Client: Which surface of the target does this nanobody cover?

Consultant: A mostly helical patch on a Caldithrix abyssi methyltransferase, where glutamates lie among tryptophan, leucine and alanine side chains. Every structure and binding effect here is computed, and none is measured.

Client: The target sequence is: MSRYQTIYSLVKSIPPGRVCTYGAIAAMLPGVTARMVGYALHAGPREEEIPWWRVINGRGTISLPPHAGGEAQAALLKNEGVTFAANGRIDLERYLWQPAANH

The starting nanobody, numbered sequentially rather than by an antibody scheme, is: QVQLQESGGGLVQAGGSLRLSCAASGRTFSTYAMGWFRQAPGKEREFVATVLRSSGRTVYADFVKGRFTLSRDNAKNMVYLQMNSLKPEDTAVYYCGAIRNLRTLTRADGVDYWGQGTQVTVSS

What does S55I/R103K do to it?

Consultant: Binder Ser55 in CDR2 hydrogen-bonds to target Glu48, while Arg103 in CDR3 bonds to the target's Leu41 backbone and rests against Trp52 and Gly69. Predicted binding is essentially unchanged, so the parent sequence stays. Ile55 loses Glu48, but Lys103 keeps arginine's partners and adds target His42, Leu64 and Ala68. Gains may offset losses.

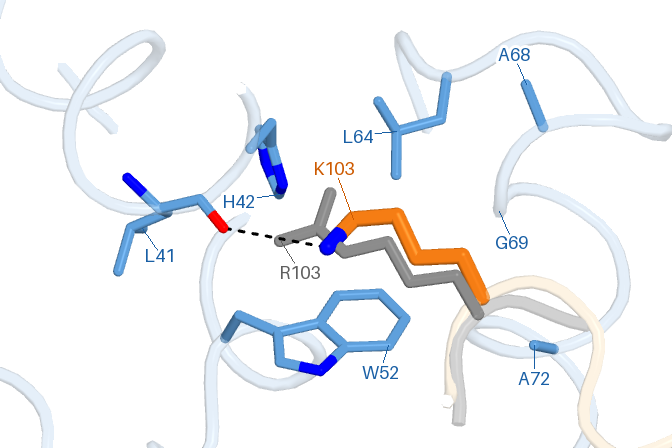
R103K near target Leu41 and Trp52, with the old side chain gray, the new one orange and target residues blue. Each close-up shows one of several predicted models, with close polar atoms joined by dashes; the discussion ignores those that don't recur across predictions.

Client: And R103Y?

Consultant: Replacing that same arginine is predicted to be harmless here, though it is not kept. Tyrosine gives up the bond to target Leu41 but lies against His42 and Trp52, and a backbone bond to Gly69 perhaps compensates.

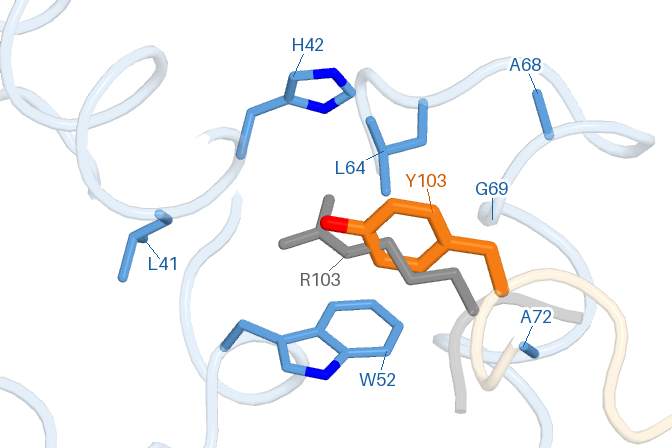
R103Y beside target His42, Trp52 and Gly69.

Client: What about L52V/R103E?

Consultant: Binder Leu52 leans on target Glu48, and Arg103 on target Trp52. Predicted binding is greatly reduced, with no reliable placement of the nanobody. A new negative charge may suit this acidic patch poorly, but either mutation could be responsible.

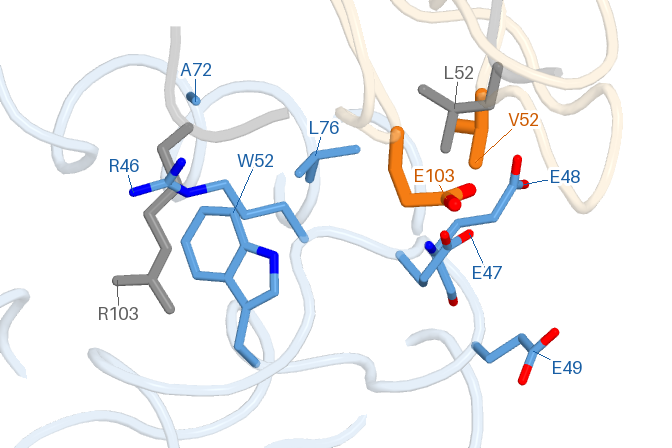
L52V/R103E laid onto the parent's pose, near target Glu48 and Trp52.

Client: How does R53K/N101H fare?

Consultant: Binder Arg53 has a backbone hydrogen bond to target Glu48, and Asn101 grazes target Arg46. Predicted binding is improved, and this variant becomes the parent sequence. Lys53 keeps the bond, His101 has no lasting contact, and binder Thr58 loses its backbone bond to target Asn79. These contacts do not explain the gain.

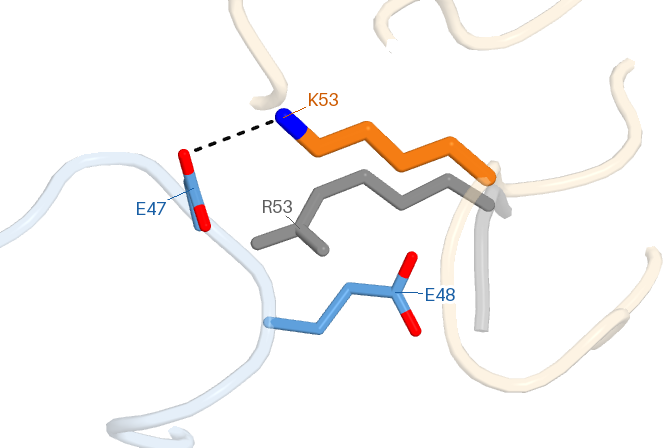
R53K beside target Glu47 and Glu48.

Client: What happens with R57N?

Consultant: Binder Arg57 in CDR2 forms a salt bridge with target Glu80, close to the like charge of target Arg54. The mutation is predicted to be harmful. Asn57 still hydrogen-bonds to Glu80, but the bridge from binder Asp62 to target Lys78 also disappears. The charge pairs probably outweigh any repulsion.

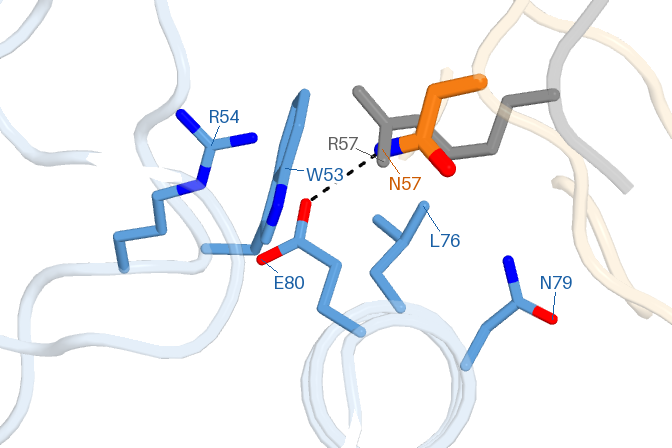
R57N near target Arg54 and Glu80.

Client: And T106A/R107N in CDR3?

Consultant: Binder Thr106 brushes target Glu71, Ala72 and Ala75, while Arg107 lies against target His67 and pairs with Glu71. Predicted binding is sharply reduced, and no dependable complex emerges. Losing the salt bridge is a plausible cause, though the mutations are not separated.

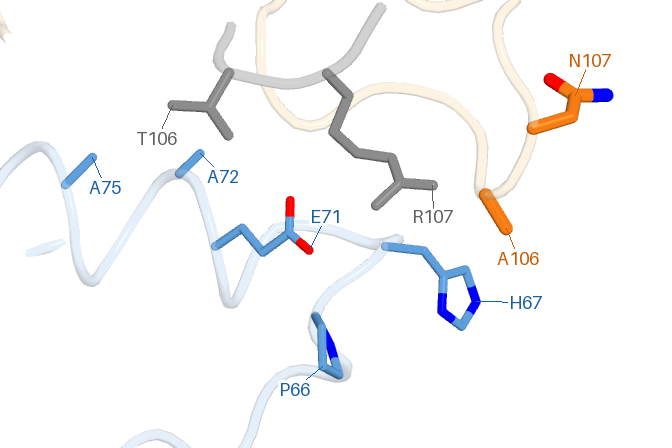
T106A/R107N laid onto the parent's pose, near target His67 and Glu71.

Client: What does I99G do?

Consultant: Binder Ile99 in CDR3 has no persistent contact with the target. Glycine there is predicted to be very harmful, leaving the binding geometry uncertain. Isoleucine may support the loop's shape, whereas glycine removes bulk and adds flexibility.

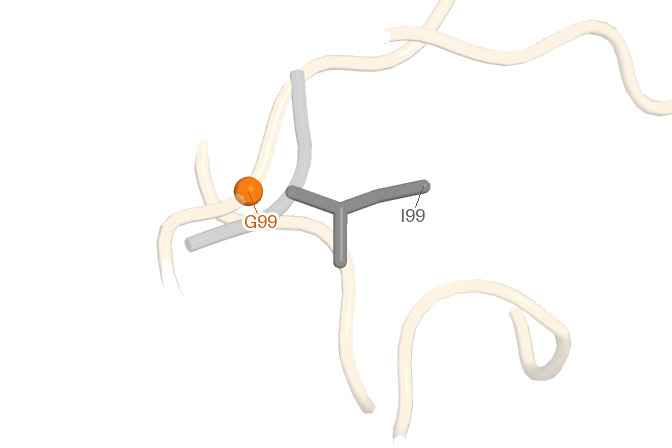
I99G laid onto the parent's pose, with no target residue close enough to draw.

Client: How about L52N/R103F?

Consultant: Binder Leu52 touches target Glu48, and Arg103 bonds to target Leu41. Predicted binding is strongly reduced, without a trustworthy pose. Asparagine offers less nonpolar surface and a phenyl ring cannot donate arginine's hydrogen bond, so both may contribute.

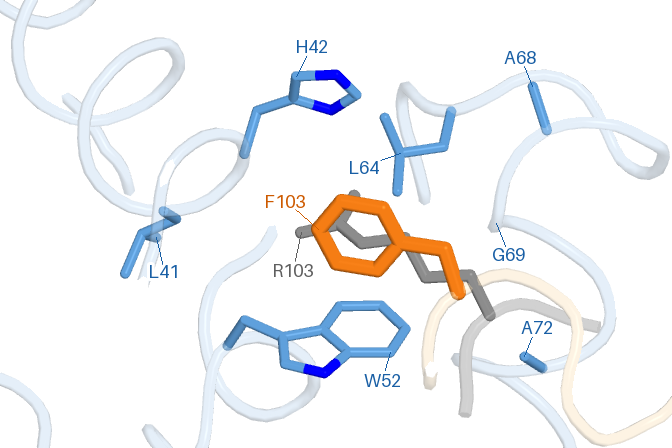
R103F near target Leu41, His42 and Trp52.

Client: And S55T/H101L?

Consultant: Binder Ser55 bonds to target Glu48, while His101 has no regular partner. The pair is predicted to be harmless, but is not carried forward. Thr55 preserves the bonding, probably because it retains a hydroxyl, and Leu101 also finds no stable contact.

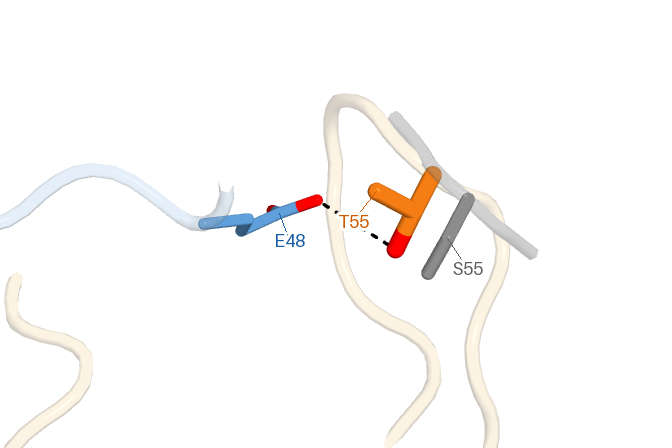
S55T beside target Glu48.

Client: What comes of V59N?

Consultant: Binder Val59 in CDR2 sits against target Ala75 and Asn79. This mutation is predicted to be very harmful. Asn59 retains only Asn79, binder Leu105 leaves target Ala72, and binder Ser55 loses a bond to target Glu48. A polar amide seems a poor match for alanine's methyl group.

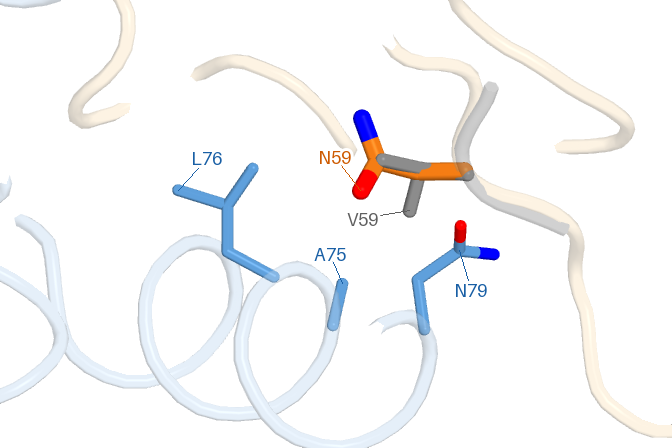
V59N near target Ala75, Leu76 and Asn79.

Client: What about L52I?

Consultant: Binder Leu52 rests on target Glu48. With isoleucine, predicted binding is reduced. The contact shifts to target Glu49, and binder Lys53 and Ser54 lose their backbone bonds to Glu48. Branching closer to the backbone may displace CDR2.

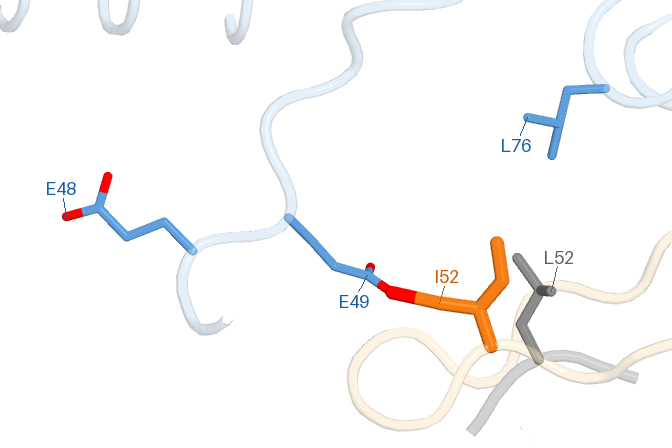
L52I near target Glu48, Glu49 and Leu76.

Client: And T58N?

Consultant: Binder Thr58 in CDR2 only skims target Asn79. The mutation is predicted to be helpful and joins the parent sequence. Asn58 is just as peripheral, while binder Ser54 now settles against target Glu48. The benefit may be indirect, through loop shape.

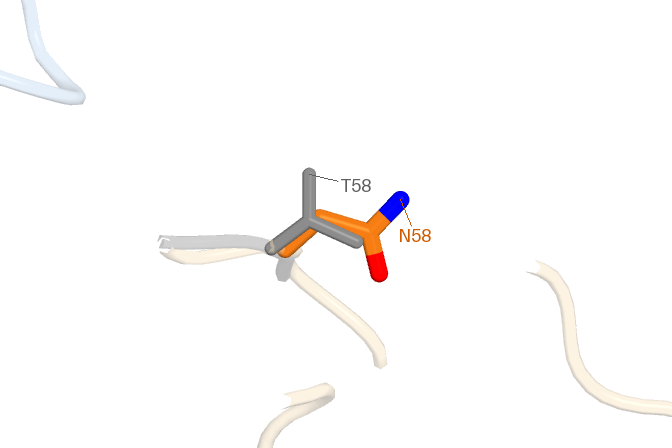
T58N, with no target residue close enough to draw.

Client: What does N58V do there?

Consultant: Binder Asn58 has only that glancing contact with target Asn79. Predicted binding is reduced, so asparagine stays. Val58 is equally marginal, and binder Val59 even gains target Leu76, so contacts do not explain the loss. Valine and threonine both branch near the backbone, which this position may disfavor.

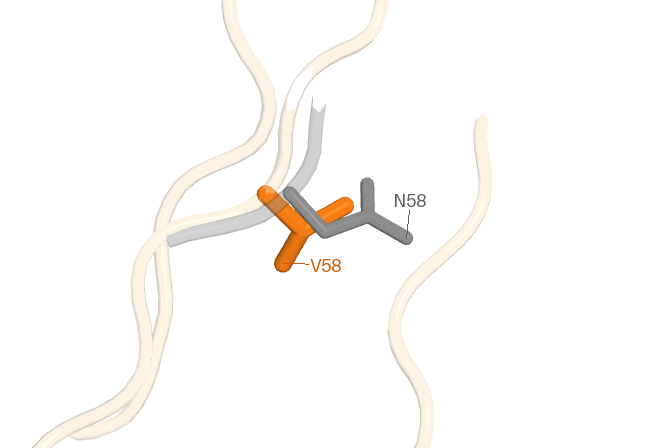
N58V, with no target residue near enough to show.

Client: How does T104V/R107Y fare?

Consultant: Binder Thr104 lightly touches target Ala72, and Arg107 engages target His67 and Glu71. The variant is predicted to be very harmful and cannot be placed with confidence. Tyrosine cannot form the salt bridge, which again suggests a role for Arg107 without isolating it.

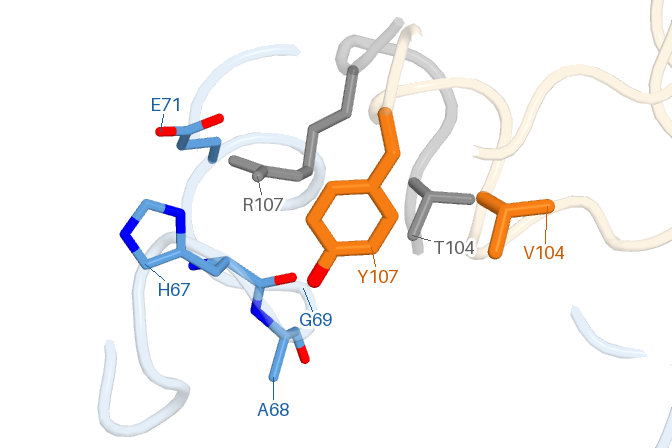
T104V/R107Y laid onto the parent's pose, near target His67 and Glu71.

Client: And S54T/L102N?

Consultant: Binder Ser54 bonds to and rests on target Glu48. Leu102 in CDR3 nestles among the target's Glu48, Trp52, Trp53 and Leu76. Predicted binding is greatly reduced, with no convincing arrangement of the complex. An amide probably suits that largely nonpolar site poorly, although S54T may contribute.

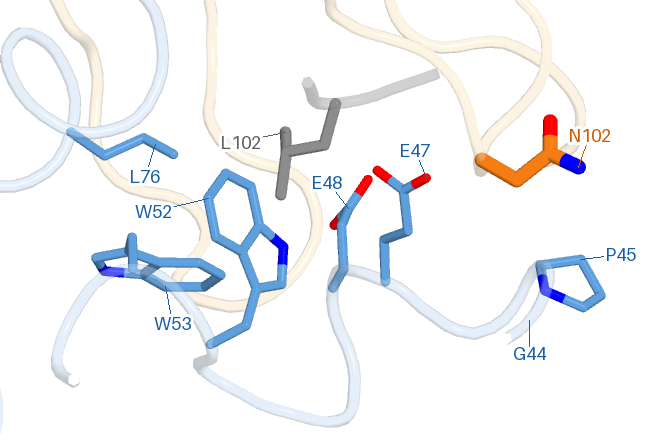
L102N laid onto the parent's pose, near target Trp52, Trp53 and Leu76.

Client: What about L102N/R103Y?

Consultant: Both original binder residues touch target Trp52, and Arg103 also bonds to target Leu41. The pair is predicted to be harmful. Tyr103 bonds to target Leu41 and His42, but Asn102 makes only faint contacts, and binder Lys53 and Ser54 lose target Glu48. Tyrosine's contacts apparently cannot cover those losses.

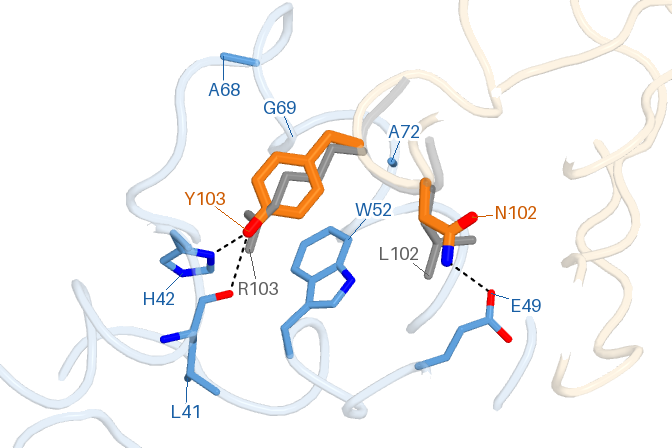
L102N/R103Y near target Leu41, His42 and Trp52.

Client: And R103Y alone, on the current parent sequence?

Consultant: Binder Arg103 still meets target Leu41, Trp52 and Gly69. Predicted binding is now greatly reduced. Tyr103 stays against Trp52 but lacks the Leu41 bond, while binder Lys53 shifts to target Glu49 and Ser54 releases target Glu48. The same mutation is neutral in the starting design, so its effect seems to depend on the surrounding loops.

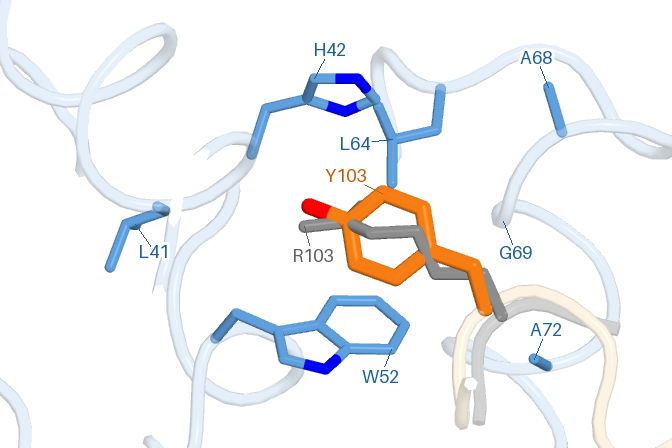
R103Y near target His42, Trp52 and Leu64.

Client: What does T104S do?

Consultant: Binder Thr104 just reaches target Ala72. Predicted binding is about unchanged, and the parent sequence stays. Serine makes the same slight contact, suggesting that threonine's methyl group matters little.

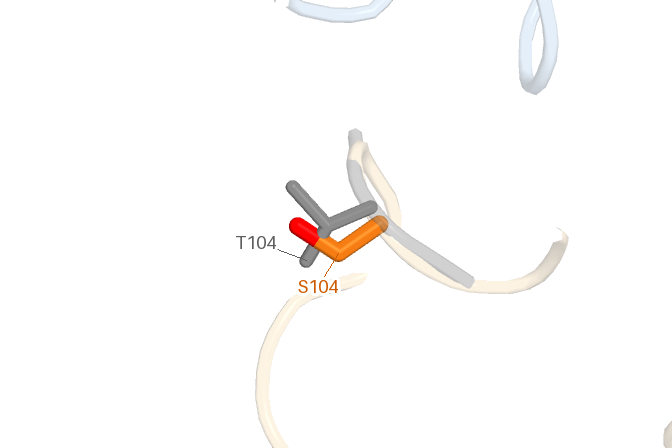
T104S, with no target residue close enough to draw.

Client: And L102N alone?

Consultant: Binder Leu102 lies against target Glu48, Trp52, Trp53 and Leu76. The mutation is predicted to be very harmful, with no reliable pose, which supports a need for nonpolar packing here. L102N and R103Y each fare worse alone than together, so their effects do not simply add.

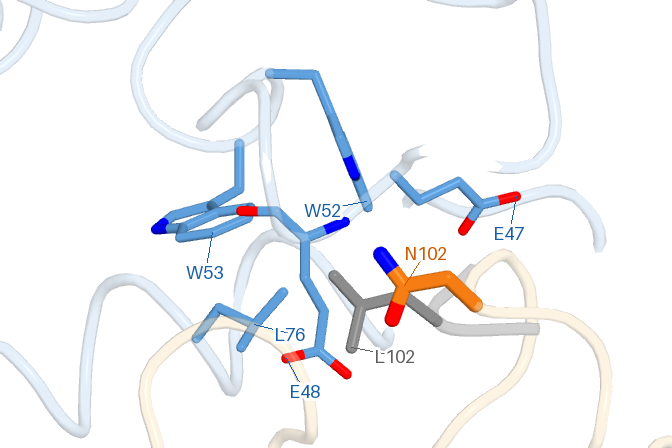
L102N laid onto the parent's pose, beside target Glu48, Trp52 and Trp53.

Client: Which design is best overall?

Consultant: The one carrying R53K/T58N/N101H. Its predicted binding is improved over the start, and its modelled interface is moderately confident.

Its sequence is: QVQLQESGGGLVQAGGSLRLSCAASGRTFSTYAMGWFRQAPGKEREFVATVLKSSGRNVYADFVKGRFTLSRDNAKNMVYLQMNSLKPEDTAVYYCGAIRHLRTLTRADGVDYWGQGTQVTVSS

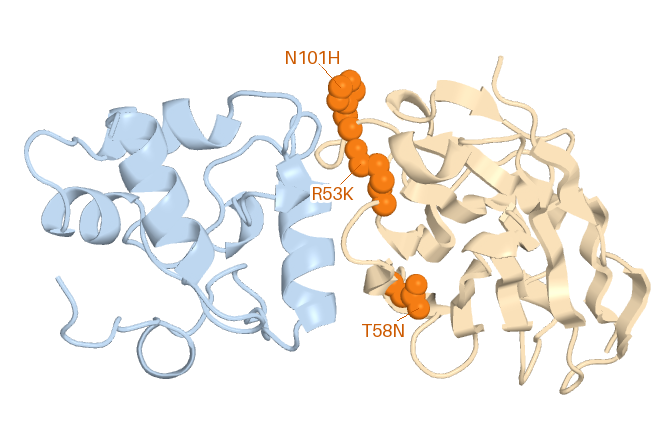
The final complex, with the target pale blue, the binder pale orange and side chains that differ from the start as orange spheres.

Client: What does this target want from a binder?

Consultant: The predictions favor nonpolar contacts combined with complementary charges. Binder Leu102 belongs against target Trp52, Trp53 and Leu76, and binder Val59 against target Ala75. Binder Arg57 and Arg107 supply positive partners for target Glu80 and Glu71. Binder Leu105 covers target Ala72 and Leu76, and framework Asp62 pairs with target Lys78, though no variant changes either.

In CDR2, they favor Leu52 and backbone bonds from binder positions 53 to 55 to target Glu48. At binder position 103, arginine reaching the target's Leu41 backbone is the safest choice; lysine appears tolerated in one paired variant, and tyrosine depends on context. Asn58 and the Lys53/His101 pair are favored too, although their side chains do little directly at the interface.

The predictions argue against asparagine at binder positions 59 and 102, glycine at 99, removing the salt-bridging arginines, and mutations that draw CDR2 away from target Glu48.